# Designing a minibinder against limonene-1,2-epoxide hydrolase

The target is limonene-1,2-epoxide hydrolase from Mycobacteriales.

Target sequence: MGDSENERIVAEFLTALREKDFATAGKLLDDDLVYENVGFPTVRGGRRTIKLFEALTRMGFDVAVHRTATDGDTVLNERTDVLSFGPVRVQFWVCGTFELHDGRITLWRDHFDVFDLTKAIGRGLAGAVVPALRPSFSDAAR

Starting binder: SIEALEEFVEFLIVIFEDVIEILEEQPSDDKSRKFVRLLKEIREFLKEVLRALRELRRIIERQ

The two are predicted to dock like this:
């Protein structure tokens, strides 16, 4: 598998999640996937990760990928993620590390600042009642 | 509206219940167990918030 194929698989995975195509997303994950959000407990298993993500994103998930870099079987990306909960839009900066083996993702590790996420939650709540405070992708740094 | 806030809080409670269940299905360590305990505490707090919102709506509807 070349570097460009691994980048395509990660992009396909994120697109599938955004579009709630969990069948496709699940096929791209290894059965023994390690899913990490740094600072939080590790989640193990591709099927468990899809169930968890589906639960967390019932009302919406969106993503804008800003940069991607590949080093062999590792894909790194910088993105802005959005979790929607009705009128509440939680938008935050994320750097992701993906390891791939035989065309499947074996590690998905997201790095984000917990304090930044806390502020994003606060802004999301405020934006639900004050439209001018609602975050958008135009707010994201490039 | 108060009704929209009630629906939002009800939805959050469902999310927390599902996440807790999913995390408890896997083998766990001390960190994972402490995190699940925190999620359960937040879920119970959300239930208290929901009860308070329902009481506030009843009060306002009597006005």
């Amino acid at each position: 598998m070349g570097d460009s194929e691994n980048e395509r698989i990660v992009a396909e995975f994120l697109t599938a999640l955004r579009e709630k195509d969990f069948a496709t997303a699940g096929k791209l994950l290894d059965d023994d996937l390690v899913y990490e959000n740094v600072g939080f407990p590790t989640v193990r298993g591709g099927r468990r990760t899809i169930k968890l993500f589906e639960a967390l994103t019932r009302m919406g998930f969106d993503v804008a990928v800003h940069r991607t870099a590949t080093d062999g079987d590792t894909v790194l990306n910088e993105r802005t993620d959005v979790l929607s909960f009705g009128p509440v839009r939680v938008q935050f900066w994320v750097c992701g590390t993906f390891e791939l083996h035989d065309g499947r993702i074996t590690l998905w590790r997201d790095h984000f600042d917990v304090f930044d996420l806390t502020k994003a939650i606060g802004r999301g709540l405020a934006g639900a009642v004050v439209p001018a405070l609602r975050p958008s992708f135009s707010d994201a740094a490039r | 509206s108060i009704e929209a806030l009630e629906e939002f809080v009800e939805f959050l409670i469902v999310i927390f219940e599902d996440v807790i269940e999913i995390l408890e299905e896997q083998p766990s360590d001390d960190k994972s167990r402490k995190f699940v305990r925190l999620l359960k505490e937040i879920r119970e707090f959300l239930k208290e918030v929901l009860r308070a919102l329902r009481e506030l709506r009843r009060i306002i509807e009597r006005q």

Nothing here is measured in a lab: every structure and every outcome is a computer prediction.

1. Does Phe11Val+Pro27Gly make binding tighter, looser or the same? Prediction: about the same, so the starting binder remains the best design so far. In the binder's first helix, Phe11 lies against target Arg58, Met59 and Phe85, while the smaller valine keeps only Met59. Binder Leu12 and Ile15 pick up Phe85 and Arg58 respectively, which may compensate. Binder loop position 27 makes no lasting contact either way.

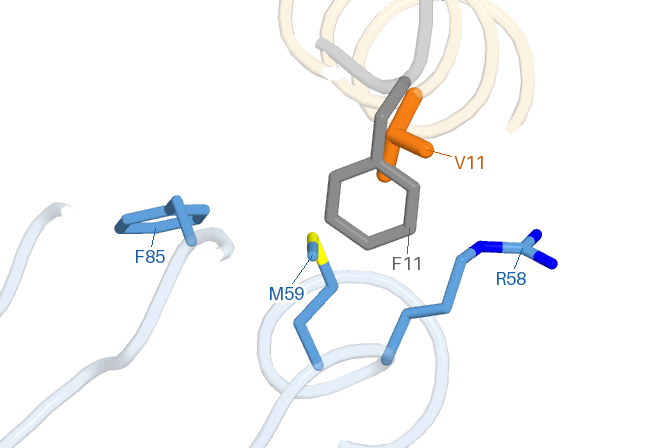
Phe11Val is shown with the old side chain in gray, the new one in orange, and target Arg58, Met59 and Phe85 in blue. In every panel, a dashed line is a polar contact in that particular model; the discussion ignores those that don't recur across predictions.

2. Does binding go down after Glu24Gln+Pro27Gly+Glu41Lys? Prediction: yes, it goes down, and the candidate is dropped. These positions lie in the binder's first helix, loop and second helix respectively. None holds on to the target before or after, so the contacts do not explain the loss.

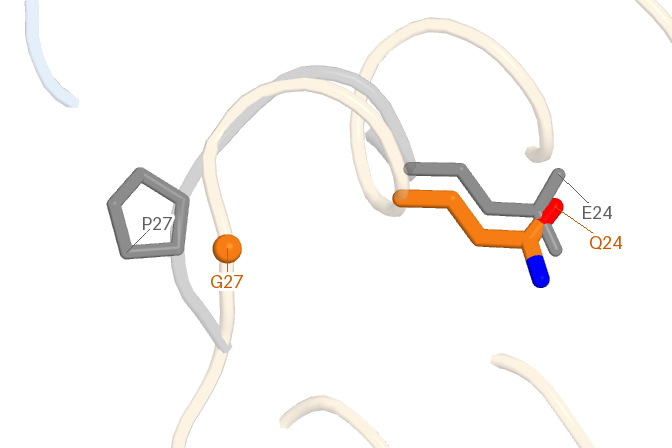
Glu24Gln and Pro27Gly are shown, with no target residue near enough to draw.

3. What does Asp18Val+Ile22Asp+Lys31Tyr do to the strength of the complex? Prediction: it weakens it greatly, and is rejected. Beforehand, binder Asp18 forms a salt bridge with target Arg58, Ile22 rests against target Arg48, Lys51 and Leu52, and Lys31 in the second helix meets target Phe40 and Pro41. Afterward, the binder cannot be placed reliably on the target, so there are no new contacts to compare, and no single substitution can be blamed.

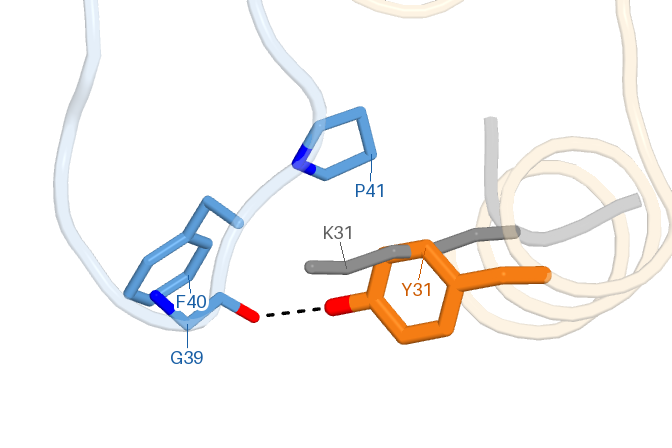
Lys31Tyr is shown beside target Gly39, Phe40 and Pro41.

4. What is the verdict on Leu23Phe+Val36Ile: tighter, looser or the same? Prediction: tighter, and this becomes the best design so far. Late in the first helix, Leu23 only grazes target Val43, whereas phenylalanine reaches Pro41, Val43 and Leu52. Binder position 36 has no stable contact in either form. The larger ring plausibly fills a hydrophobic patch, although neither substitution is tested alone.

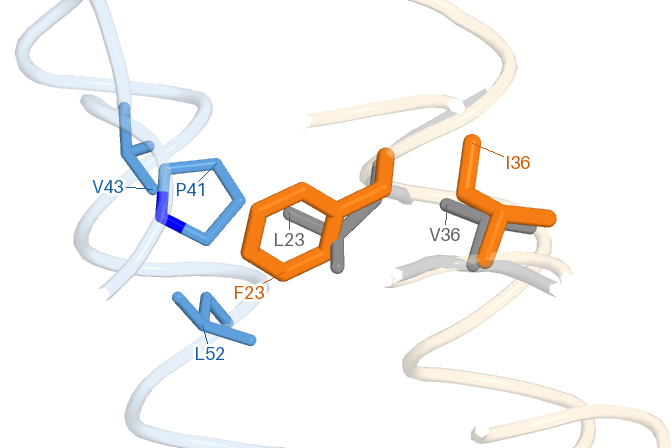
Leu23Phe and Val36Ile are shown with target Pro41, Val43 and Leu52.

5. Does binding fall with Ala4Phe+Ser32Ile? Prediction: yes, it falls, and the pair is set aside. Near the start of the first helix, Phe4 reaches target Pro87 and Val88, which alanine does not. Binder position 32 only brushes target Pro41 in both forms. Elsewhere, binder Lys31 loses its packing and hydrogen bond with target Phe40, and binder Val19 loses target Leu56. These losses may outweigh the gains.

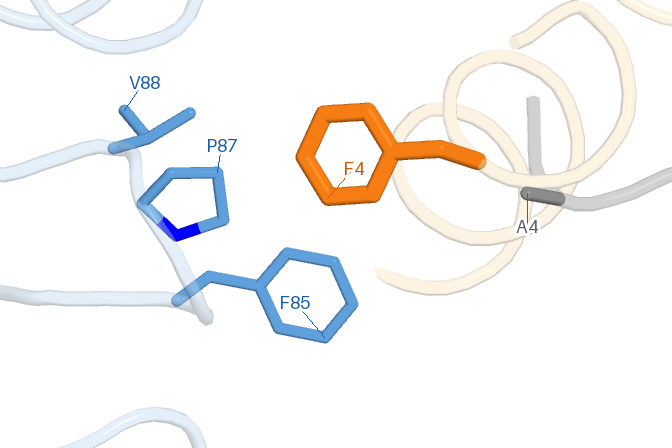
Ala4Phe is shown beside target Phe85, Pro87 and Val88.

6. How does Phe11Asp+Phe23Val+Ser32Ile affect the strength of the complex? Prediction: it weakens it greatly, and is discarded. Val23 gives up the ring's contacts with target Pro41, Val43 and Leu52. Asp11 loses target Arg58 and puts a charge beside the nonpolar Met59, while position 32 still just skims Pro41. Both the vacated patch and the added charge are plausible costs.

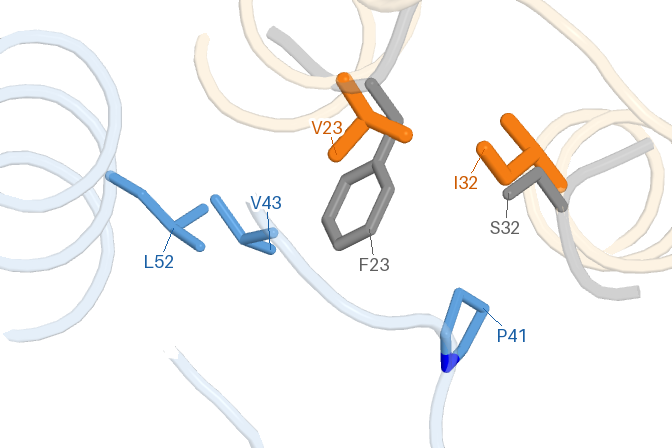
Phe23Val and Ser32Ile are shown with target Pro41, Val43 and Leu52.

7. Is binding tighter, looser or the same with Ala4Phe+Val14Leu? Prediction: about the same, so the best design so far stands. Here Phe4 gains only target Pro87, and first-helix position 14 hardly reaches target Arg58 as either valine or leucine. The added contact may be too small to matter.

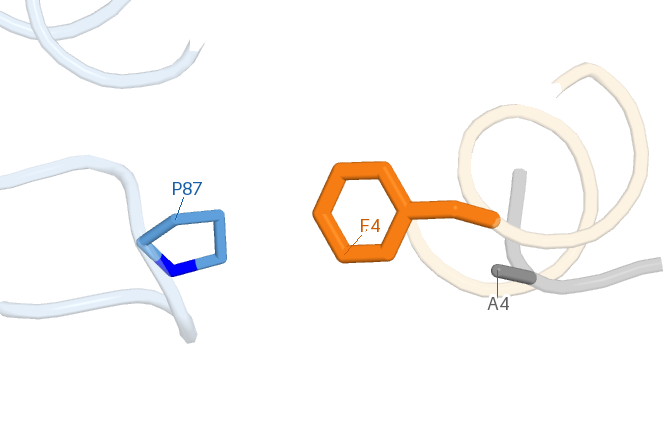
Ala4Phe is shown next to target Pro87.

8. Does binding go down after Phe11Val+Val19Trp+Glu25Asp? Prediction: no, it goes up instead, and all three first-helix substitutions are carried forward. Trp19 keeps valine's contacts with target Leu52 and Leu56 and adds a hydrogen bond to the Leu52 backbone. Asp25 trades glutamate's salt bridge to target Lys51 for a salt bridge and a backbone hydrogen bond with Arg48. Position 11 keeps target Arg58 and exchanges Met59 for Phe85. Binder Ile15 shifts from target Phe85 to Leu56 and Met59, and binder Asp18 loses its bridge to Arg58. Tryptophan, a broad ring with a hydrogen bond donor, seems suited to the leucine patch, but the credit belongs to the set.

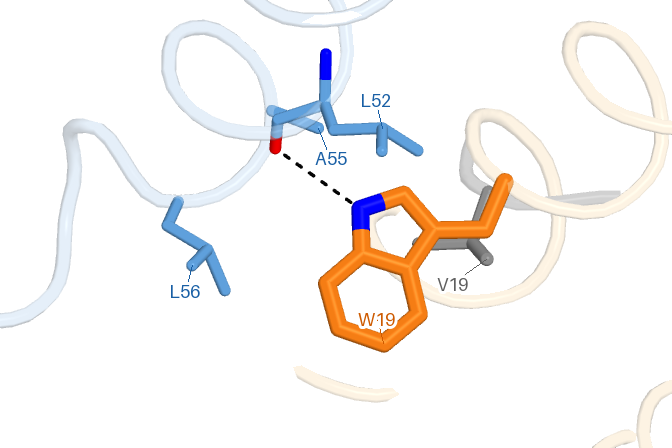
Val19Trp is shown beside target Leu52, Ala55 and Leu56.

9. What does Phe8Tyr do to the strength of the complex? Prediction: it weakens it, so phenylalanine stays. In the first helix, Phe8 sits against target Phe85 and Val88, both in strands. Tyrosine keeps Phe85 but leaves Val88 for the loop residues Gly86 and Pro87. Its extra hydroxyl probably fits this nonpolar spot poorly and displaces the ring.

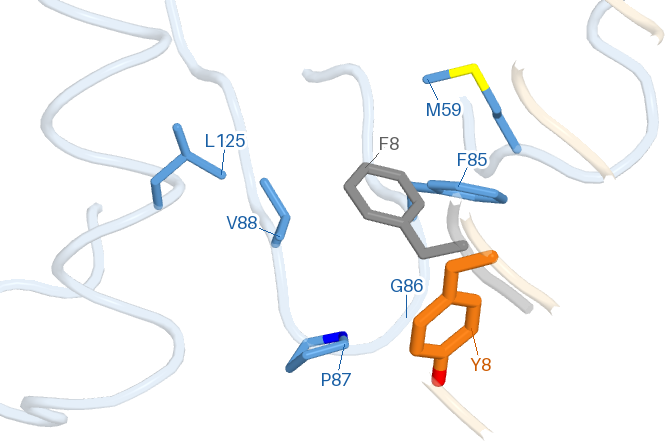
Phe8Tyr is shown among target Met59, Phe85, Gly86, Pro87, Val88 and Leu125.

10. What is the verdict on Ala4Phe alone: tighter, looser or the same? Prediction: tighter, and it joins the best design so far. Where alanine has no lasting contact, the ring now lies against target Phe85, Pro87 and Val88. It reaches only part of that patch in candidates 5 and 7, which suggests that its value depends on the surrounding binder residues.

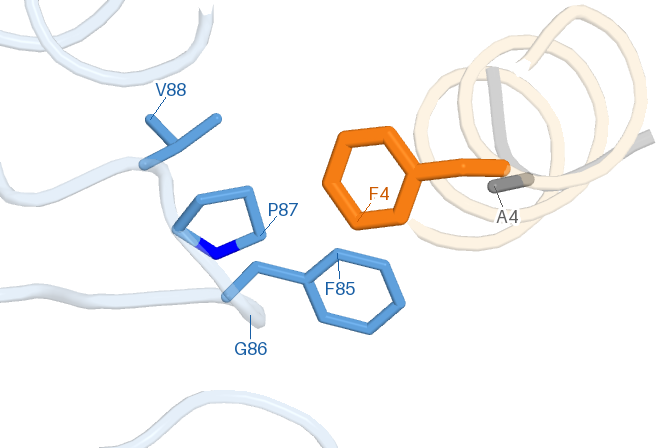
Ala4Phe is shown with target Phe85, Gly86, Pro87 and Val88.

11. Does binding drop after Lys31Glu? Prediction: no, it stays about level, and lysine is retained. Lys31 leans on target Phe40 and Pro41, while glutamate only brushes Pro41. Since the charge is reversed and packing is lost with little effect, this side chain seems to contribute little.

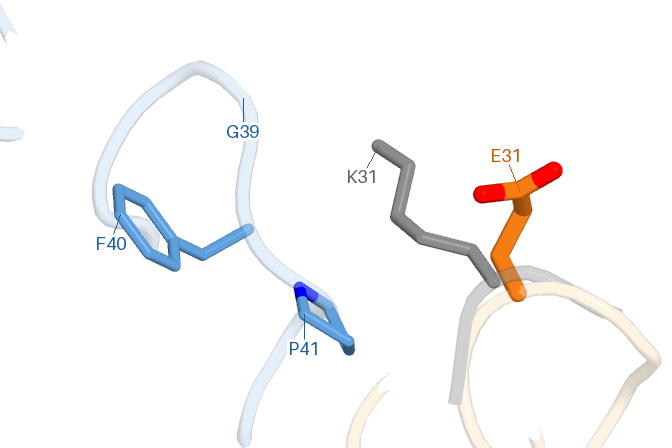
Lys31Glu is shown beside target Gly39, Phe40 and Pro41.

12. How does Trp19Leu+Ile22Glu change the strength of the complex? Prediction: it weakens it greatly, and is rejected. Leu19 keeps target Leu56 but loses both the packing and the hydrogen bond with Leu52. Glu22 stays against target Lys51 and Leu52, and replaces isoleucine's packing against Arg48 with a salt bridge. Target Arg58 switches its salt bridge from binder Glu7 to Asp18, and binder Ile15 loses target Leu56. New charge pairs apparently cannot make up for the lost fit.

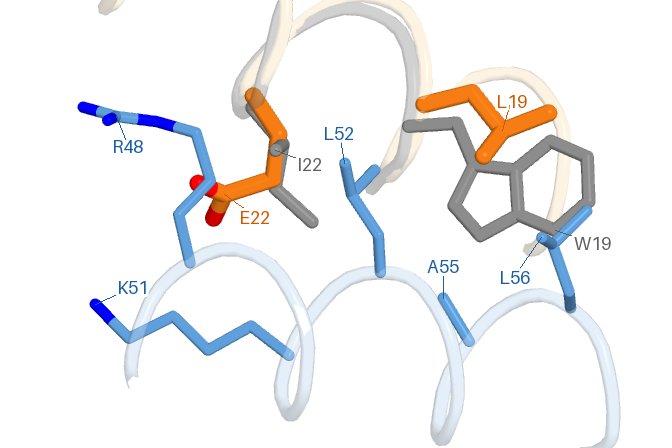
Trp19Leu and Ile22Glu are shown with target Arg48, Lys51, Leu52, Ala55 and Leu56.

13. Is binding tighter, looser or the same with Glu7Gln+Lys31Leu? Prediction: about the same, and neither substitution is kept. In the first helix, Gln7 still touches target Phe85 but lacks glutamate's salt bridge to Arg58. Leu31 covers target Phe40 and Pro41 as lysine does. The bridge looks dispensable, unless the two substitutions offset each other.

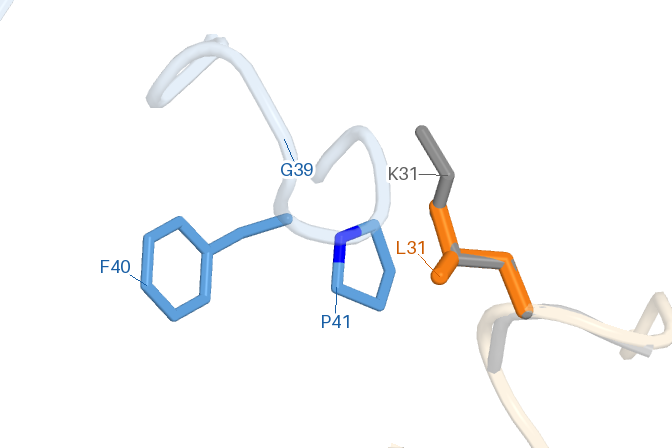
Lys31Leu is shown next to target Gly39, Phe40 and Pro41.

14. Does binding go down with Val9Thr+Glu10Arg+Trp19Ile? Prediction: yes, it goes down, and the best design so far is unchanged. Binder positions 9 and 10 have no stable target contact before or after. Ile19 still meets target Leu52 but loses the backbone hydrogen bond and Leu56, which binder Ile15 also leaves. Contacts around target Arg58 rearrange as well. Losing tryptophan is the likeliest cause, though it is not isolated.

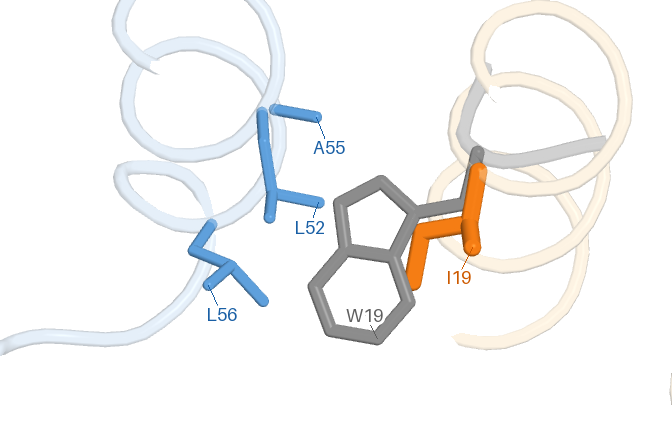
Trp19Ile is shown beside target Leu52, Ala55 and Leu56.

15. What does Phe8Ile+Ile22Asn do to the strength of the complex? Prediction: it weakens it greatly, and is discarded. Ile8 keeps target Phe85 but exchanges Val88 for Pro87, while binder Phe4 loses Phe85 and Val88. Asn22 keeps target Leu52 and makes a backbone hydrogen bond with Arg48, but lacks isoleucine's packing against Arg48 and Lys51. Thinner nonpolar contact toward both ends of the helix may explain the size of the drop.

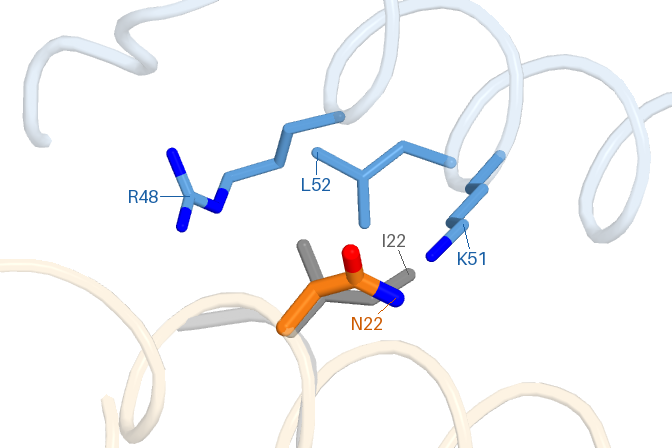
Ile22Asn is shown with target Arg48, Lys51 and Leu52.

16. With binder Phe4 in place, does Phe8Tyr make binding tighter, looser or the same? Prediction: looser, so it is not kept. The ring again moves from target Val88 toward Gly86 and Pro87, and Phe4 loses target Phe85, Pro87 and Val88. The two binder rings sit one helical turn apart, so tyrosine may crowd its neighbor off the patch.

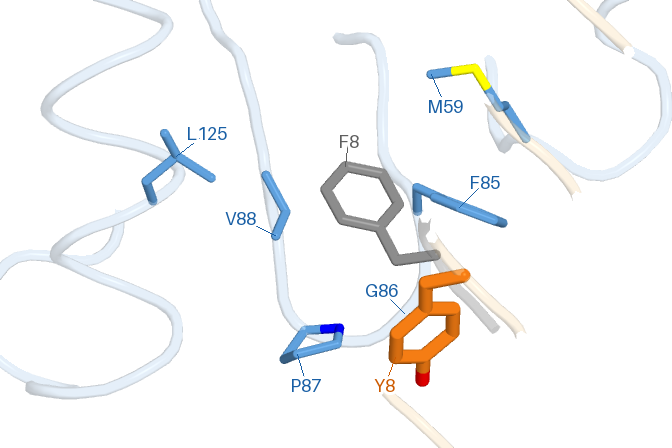
Phe8Tyr is shown with target Met59, Phe85, Gly86, Pro87, Val88 and Leu125.

The best design overall is candidate 10, which carries Ala4Phe+Phe11Val+Val19Trp+Leu23Phe+Glu25Asp+Val36Ile. It is predicted to bind far better than the starting binder, and its interface is modelled with confidence.

Final binder: SIEFLEEFVEVLIVIFEDWIEIFEDQPSDDKSRKFIRLLKEIREFLKEVLRALRELRRIIERQ

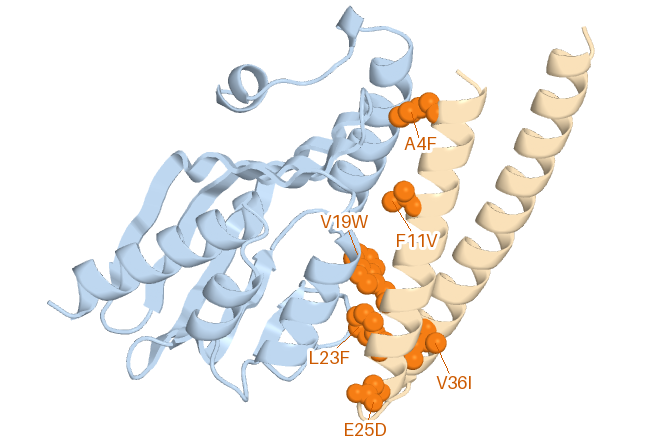
The whole final complex is shown with the target in pale blue, the binder in pale orange, and the side chains that differ from the start as orange spheres.

Against this target, the predictions favor a first helix with a long hydrophobic face. At one end, phenylalanines at binder positions 4 and 8 together cover target Phe85, Pro87 and Val88, and both are supported by single substitutions. Further along, the favored residues are tryptophan at 19 for target Leu52 and Leu56, isoleucine at 22 for Leu52 and the stems of target Arg48 and Lys51, and phenylalanine at 23 for target Pro41 and Val43. Those preferences are inferred from combined substitutions. Binder Val11 and Ile15 supply nonpolar contact in between.

At the edge of the modelled interface, binder Asp25 pairs with target Arg48, binder Gln26 hydrogen bonds to the backbone of target Thr42 and Arg44, and binder Phe35 rests on target Phe40 and Pro41. Binder positions 7 and 31 appear more tolerant of change.

The predictions disfavor tyrosine at binder position 8. They also disfavor the combinations with isoleucine at 8, aspartate at 11, leucine or isoleucine at 19, a polar or acidic residue at 22, valine at 23, or isoleucine at 32. Overall, they favor keeping close nonpolar packing over trading it for a salt bridge.